# Designing a minibinder for a DUF1289 domain-containing protein

The target was a DUF1289 domain-containing protein from Gammaproteobacteria. Its site comprised two helical stretches, mixing charged and hydrophobic side chains, and the C-terminal loop.

Target sequence: MSRLLSTPCIGICSSGMGDDVCRGCKRFAYEVIDWNAYTEQERQLIKERLDNFLIKIITLKLQLVDLKRLMFMLNEEHIAFVQAQSPYLWIYDLLKVRSRQEIDPQTWGFRVHQDHQHLSIQSLHESIEEEFFELSKAHYERYIAPGAVN

Starting binder, 73 residues: NSISEENLSPEEKEKRREMFYKMKKHRDPEKLLAPMSKEQKIDALEFALEQGDELSPSDQIYFKLLLLEYKNQ

Backbone model:
């Protein structure tokens, strides 16, 4: 089932003593540890949180312009996507899969914001990953961490 | 933003810094900002982002997203 992709942090989420967020999957360390004990509803809530964070980060970098064009190109290039998800998550997956390639955003139906147009696809994807990690970390520190300032 | 700096008394500058430190310490800055006007929320967040090194990278992203959210209201 495509939902099996929801546990991608196999052995990479070594949440060392100082990491409260997995750098790979951006889940909180305790969520990675407890993952198999969660109900499906609990896992879905975590996925929704992470998807929402990621969409926010992606929209800082780029804008969807032509949904039909994006879908056409993903199908033509045989890049799997979950149709019920936000198209911004499809663009994220595209950048991840094709990070070492040149992608013309207009051909794929999106536009990179002017401040980021100088970046290679690899650099763009890396900046999204870093900021996604930082957003997840900010959320942990403010809402989850014991002794967080109220 | 440059207009705000030109027109600020020492007391107003101190109040900006006090709000900045409150925003850094408060678990939920949206609750802290909630009673303020849209313009005041934007001013507080812009000031916070201008403080650079005093914000962690995590807070820089967090406040940047809040700022954009309020600007789009």
């Amino acid at each position: 089932m495509s939902r099996l992709l929801s546990t991608p942090c196999i052995g990479i989420c070594s949440s060392g003593m100082g990491d409260d967020v997995c750098r790979g999957c951006k889940r909180f360390a305790y969520e990675v540890i407890d993952w198999n004990a969660y109900t499906e509803q609990e896992r879905q809530l975590i996925k929704e949180r992470l998807d929402n964070f990621l969409i926010k980060i992606i929209t800082l970098k780029l804008q969807l312009v032509d949904l039909k064009r994006l879908m056409f190109m993903l199908n033509e290039e045989h890049i799997a996507f979950v149709q019920a998800q936000s198209p911004y998550l499809w663009i994220y997956d595209l950048l991840k899969v094709r990070s070492r390639q040149e992608i013309d955003p207009q051909t794929w139906g999106f536009r990179v914001h002017q401040d980021h147009q100088h970046l290679s696809i690899q650099s763009l994807h890396e900046s999204i990953e870093e900021e996604f990690f930082e957003l997840s970390k900010a959320h942990y520190e403010r809402y989850i961490a014991p002794g967080a300032v109220n | 933003n440059s207009i705000s700096e030109e027109n600020l008394s020492p007391e107003e500058k101190e109040k900006r810094r006090e709000m900045f430190y409150k925003m850094k310490k408060h678990r939920d800055p949206e609750k802290l900002l909630a009673p303020m006007s849209k313009e005041q929320k934007i001013d507080a967040l812009e000031f916070a982002l201008e403080q650079g090194d005093e914000l962690s990278p995590s807070d820089q992203i967090y406040f940047k997203l809040l700022l954009l959210e309020y600007k789009n209201q």

All structures and binding effects here were computed, and none was tested experimentally.

Initially, the binder's fourth helix lay across target Lys56, Leu60 and the stretch from Glu131 to Tyr143, while binder residues 23 to 29 gathered around target Arg142. Each design made replacements in the binder and was compared with the baseline, the best design up to that point.

## 1. Positions 27 and 62

Replacing arginine 27 with phenylalanine and tyrosine 62 with phenylalanine lowered predicted affinity. Binder Arg27, in a loop, had rested against target Arg142, Ala148 and Val149, and the fourth helix's Tyr62 had hydrogen-bonded to target Tyr143. A charge and a hydroxyl disappeared together, and no reliable pose emerged to show which mattered.

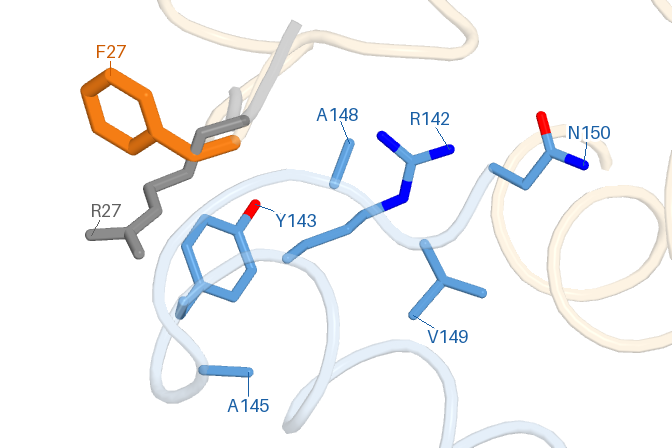
Arginine 27 to phenylalanine near target Arg142, Ala148 and Val149, with the old side chain gray, the new one orange and target residues blue. In every panel, a dashed line is a polar contact in that particular model; the text follows the consensus of the predictions, so the two can differ.

## 2. Positions 59 and 61

Changing aspartate 59 to asparagine and isoleucine 61 to phenylalanine was expected to hurt binding. On the fourth helix, Asp59 had formed a salt bridge with target Arg142, and Ile61 had touched target Glu131 and Leu135. The aromatic ring may have been too large, but the pose was uncertain and neither replacement was isolated.

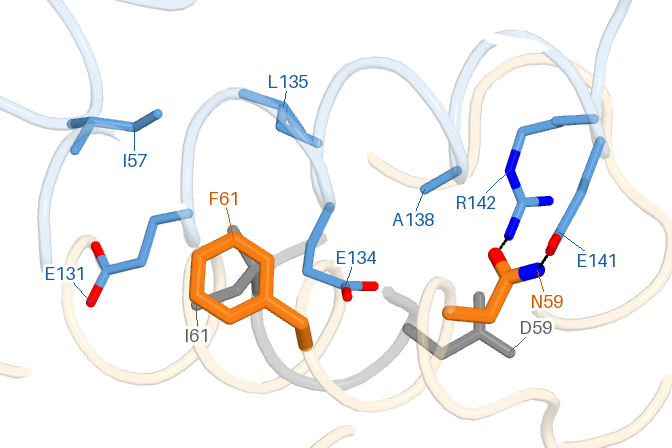
Aspartate 59 to asparagine and isoleucine 61 to phenylalanine, with target Glu131, Leu135 and Arg142.

## 3. Position 27

With arginine 27 to isoleucine alone, predicted affinity fell. The binder could not be placed with confidence. A branched hydrophobic side chain perhaps fitted poorly where flexible arginine had lain along the target's terminal loop.

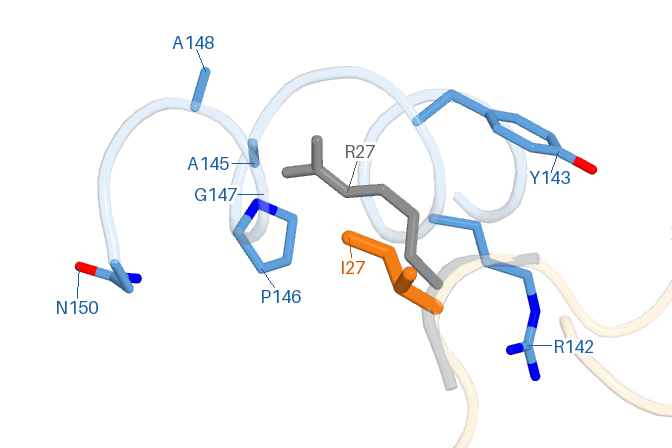
Arginine 27 to isoleucine beside target Arg142 and Ala148.

## 4. Positions 13 and 62

Lysine 13 to arginine with tyrosine 62 to leucine left predicted affinity about level. Position 13, in the first helix, made no lasting target contact either way. Leu62 still touched target Arg142 but gave up Ala138 and the hydrogen bond to Tyr143, suggesting that bond was dispensable. The baseline stayed.

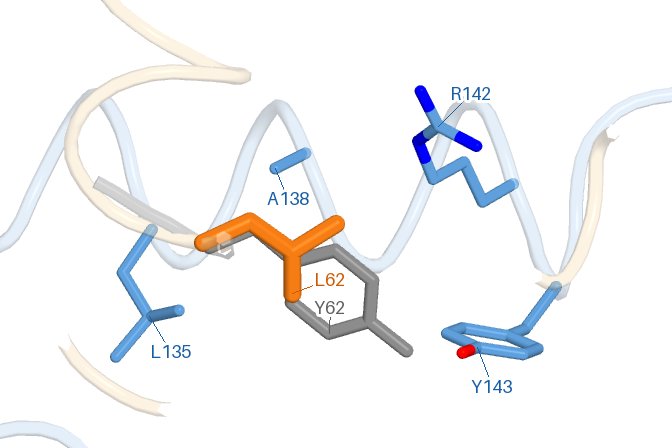
Tyrosine 62 to leucine among target Ala138, Arg142 and Tyr143.

## 5. Positions 27 and 59

Predicted affinity was lower after arginine 27 to tyrosine and aspartate 59 to glutamate. Both original residues had contacted target Arg142. A rigid ring or a longer acid could have disturbed that arrangement, though the model gave no dependable pose.

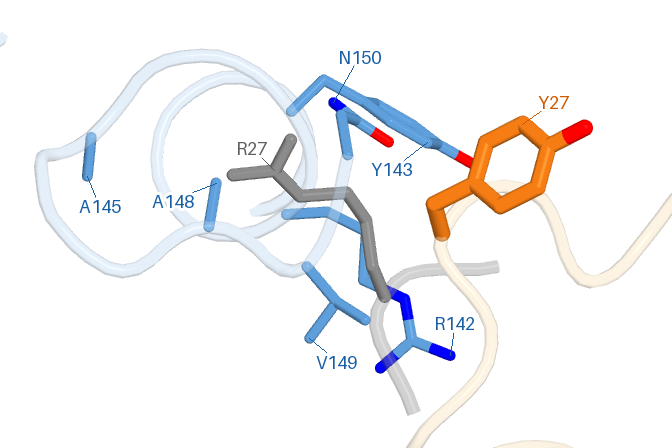
Arginine 27 to tyrosine near target Arg142 and Val149.

## 6. Position 58

Serine 58 to valine was expected to reduce affinity. Early in the fourth helix, serine had hydrogen-bonded to the side chain and backbone of target Glu134 and sat against Ala138. Valine's placement was unresolved, but its added bulk and missing hydroxyl plausibly suited this close polar contact poorly.

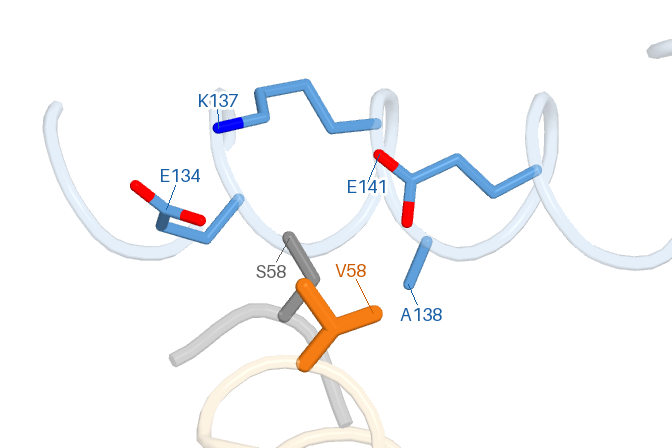
Serine 58 to valine by target Glu134 and Ala138.

## 7. Positions 61 and 64

Predicted affinity rose with isoleucine 61 to valine and lysine 64 to arginine, and both entered the baseline. Val61 touched target Glu131 and Glu134 instead of Glu131 and Leu135; neither residue at 64 made steady contact. Along the same helix, binder Tyr62, Leu65 and Leu68 gained contacts with target Leu135, Ile57 and Leu60, respectively, although Tyr62 lost its hydrogen bond. The smaller valine may have let the helix settle.

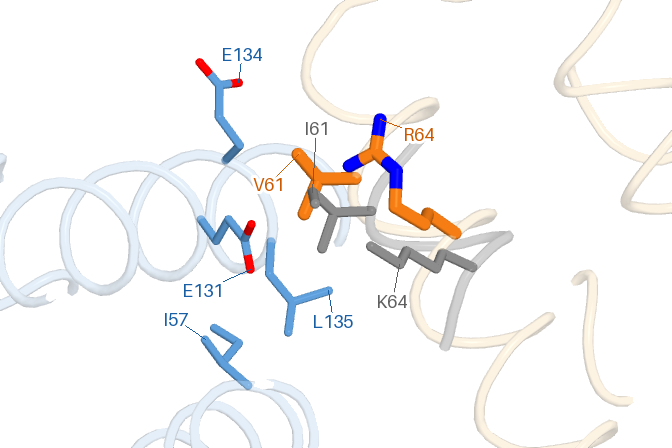
Isoleucine 61 to valine and lysine 64 to arginine, with target Glu131, Glu134 and Leu135.

## 8. Position 68

Leucine 68 to glutamine was expected to enhance affinity and was carried forward. Like leucine, glutamine leaned on target Leu60 from late in the fourth helix. Binder Val61 gained target Leu135, while binder Leu65 traded target Ile57 for Lys56. A polar tip may have suited this interface edge better.

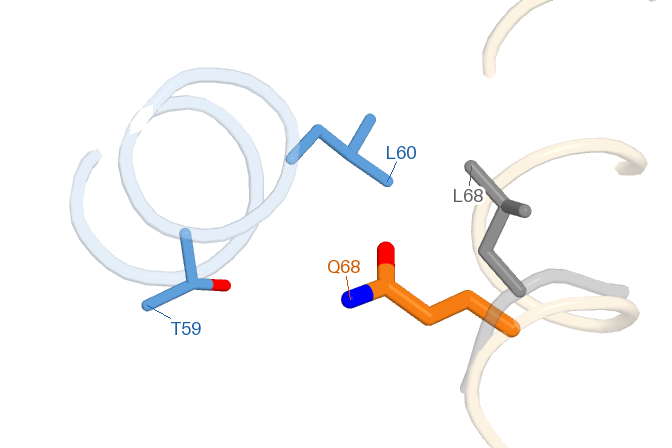
Leucine 68 to glutamine beside target Thr59 and Leu60.

## 9. Positions 26 and 27

Histidine 26 to tryptophan with arginine 27 to leucine made predicted affinity fall sharply. Both loop residues had hydrogen-bonded to target Arg142, His26 through its own backbone and Arg27 to the target's. Two bulky hydrophobic side chains may have disrupted the loop, but no trustworthy pose was available.

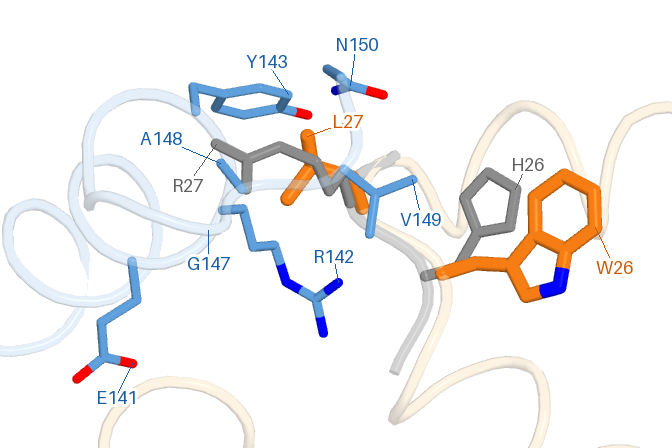
Histidine 26 to tryptophan and arginine 27 to leucine near target Arg142 and Val149.

## 10. Positions 24 and 25

Lysine 24 to leucine and lysine 25 to tyrosine gave a lower predicted affinity. These first-helix lysines had only grazed target Arg142 and Val149, respectively. Leu24 gained a backbone hydrogen bond to Arg142, while Tyr25 had no stable partner. The contacts did not explain the decline.

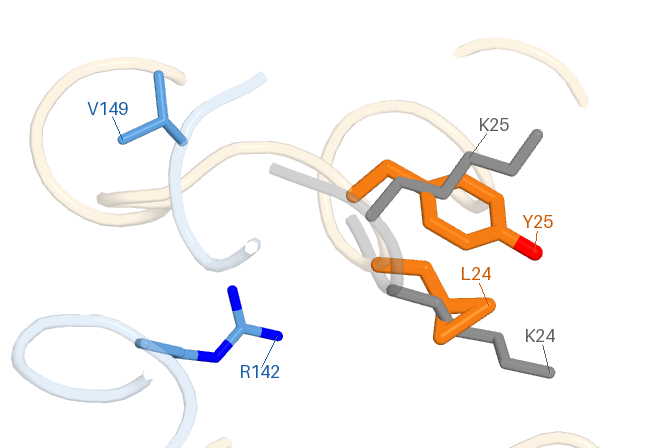
Lysine 24 to leucine and lysine 25 to tyrosine, with target Arg142 and Val149.

## 11. Position 61

Returning valine 61 to isoleucine was expected to hurt binding. Isoleucine kept target Glu131 and Glu134 but touched Ile57 in place of Leu135. This single replacement showed a modeled preference for valine, probably because it fitted the available space better.

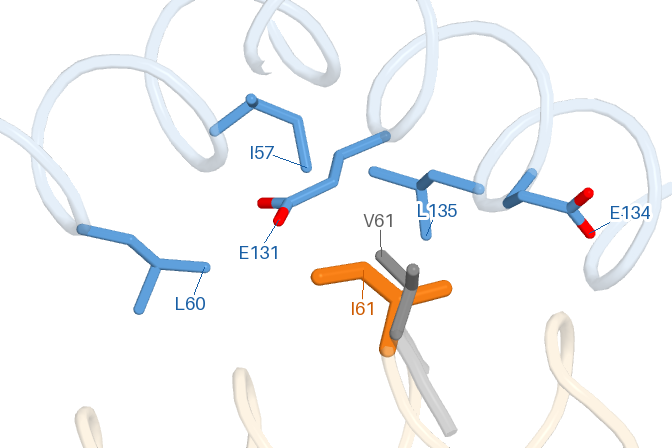
Valine 61 to isoleucine among target Ile57, Glu131, Glu134 and Leu135.

## 12. Positions 58 and 63

Predicted affinity was much lower with serine 58 to aspartate and phenylalanine 63 to leucine. Ser58 had hydrogen-bonded to target Glu134, whereas Phe63, on the same helix, had only brushed target Arg142. Repulsion between aspartate and target Glu134 or Glu141 was a plausible cause, unconfirmed without a credible pose.

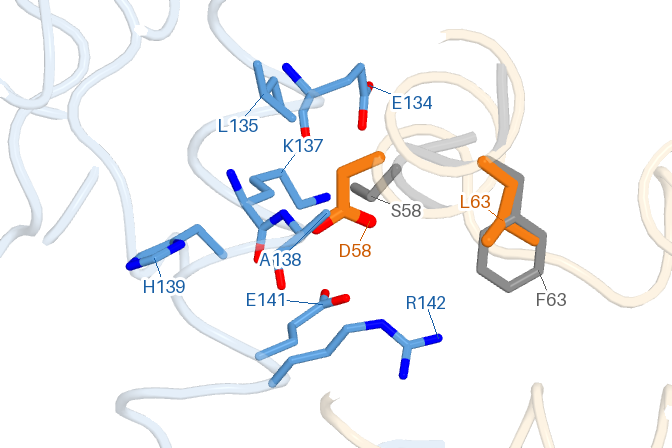
Serine 58 to aspartate and phenylalanine 63 to leucine, overlaid on the baseline's pose near target Glu134, Glu141 and Arg142.

## 13. Positions 4 and 65

Serine 4 to proline with leucine 65 to valine raised predicted affinity greatly, and both joined the baseline. Loop position 4 had no persistent target contact before or after. Val65 kept target Lys56 and Leu135 but released Leu60, which binder Arg64 now touched. Binder Gln68 gained a hydrogen bond to target Thr59, and binder Arg27 reached target Ala148. A shorter side chain may again have improved the helix's seating, though proline's share was unknown.

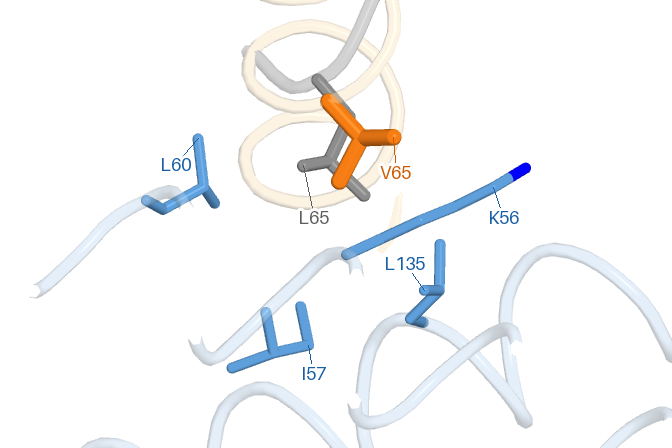
Leucine 65 to valine among target Lys56, Leu60 and Leu135.

## 14. Positions 25 and 29

Lysine 25 to tyrosine and proline 29 to isoleucine scarcely changed predicted affinity and were not kept. Tyr25 lost lysine's faint contact with target Val149. In the second helix, Pro29 had rested on target Arg142, while isoleucine only skimmed Arg142 and Tyr143. New hydrogen bonds from binder Arg27 may have compensated.

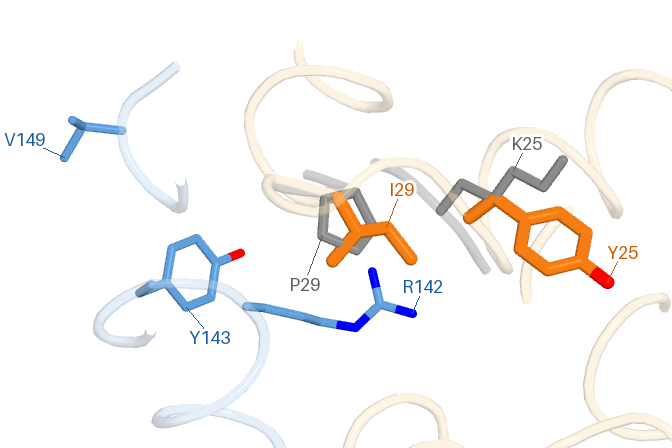
Lysine 25 to tyrosine and proline 29 to isoleucine, with target Arg142, Tyr143 and Val149.

## 15. Positions 59 and 69

Predicted affinity held roughly steady with aspartate 59 to asparagine and glutamate 69 to aspartate, so the baseline remained. Asn59 exchanged the salt bridge to target Arg142 for a hydrogen bond. Late in the fourth helix, the shorter Asp69 lost packing against target Lys56 but preserved their salt bridge. Both polar pairings survived, which probably explained the tolerance.

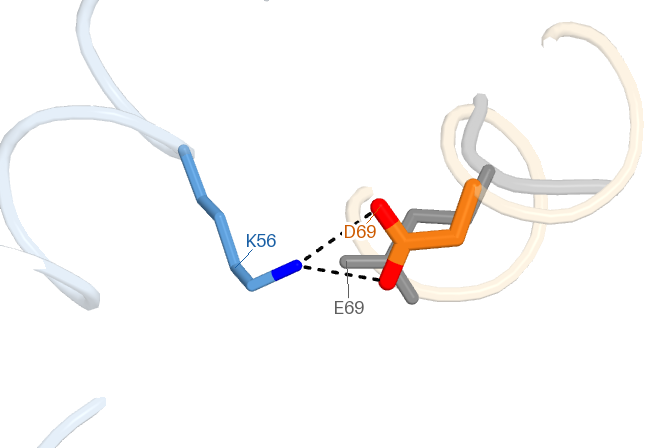
Glutamate 69 to aspartate beside target Lys56.

## 16. Positions 27 and 63

Arginine 27 to alanine with phenylalanine 63 to leucine was expected to leave affinity essentially unchanged, and neither was adopted. Arg27 had hydrogen-bonded to target Arg142, Ala145 and Asn150; alanine instead made a backbone hydrogen bond to target Tyr143 and touched Val149. Leu63 made no steady contact. Arginine thus appeared dispensable in this baseline, and the earlier losses may have reflected the hydrophobic bulk introduced.

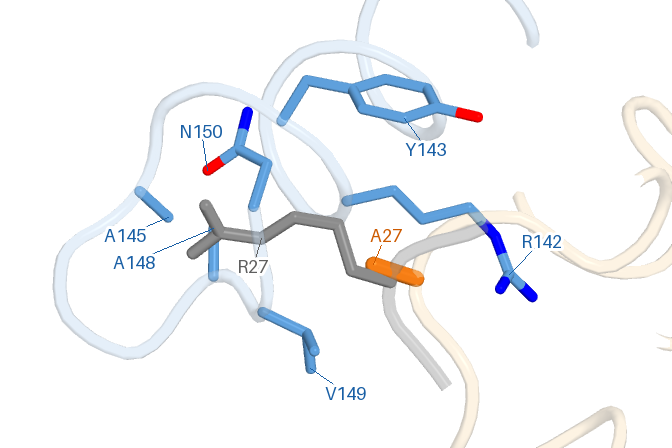
Arginine 27 to alanine near target Arg142, Tyr143 and Val149.

## What the target favored

Design 13 was best overall, with a confidently modeled interface and far higher predicted affinity than the start. It carried Pro4, Val61, Arg64, Val65 and Gln68.

Final binder: NSIPEENLSPEEKEKRREMFYKMKKHRDPEKLLAPMSKEQKIDALEFALEQGDELSPSDQVYFRVLLQEYKNQ

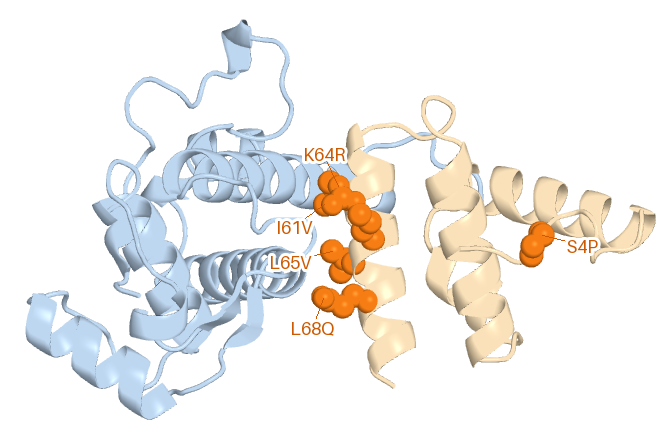
The final complex, with the target pale blue, the binder pale orange and side chains differing from the start as orange spheres.

The predictions favored compact hydrophobic residues against target Leu135: valine at binder position 61 and, less certainly, at 65. Around them, binder Gln68 hydrogen-bonded to target Thr59, Arg64 paired with target Glu131, and an acid at 69 paired with target Lys56. Small, polar Ser58 suited target Glu134.

Target Arg142 anchored the other end, meeting the backbones of binder Met23 and His26, a polar partner at 59 (aspartate or asparagine), and tyrosine or leucine at 62. Binder position 27 accommodated arginine or alanine. The predictions argued against bulky hydrophobic residues at 27, anything larger than valine at 61, and valine or aspartate at 58, although several of these were tried only alongside another replacement.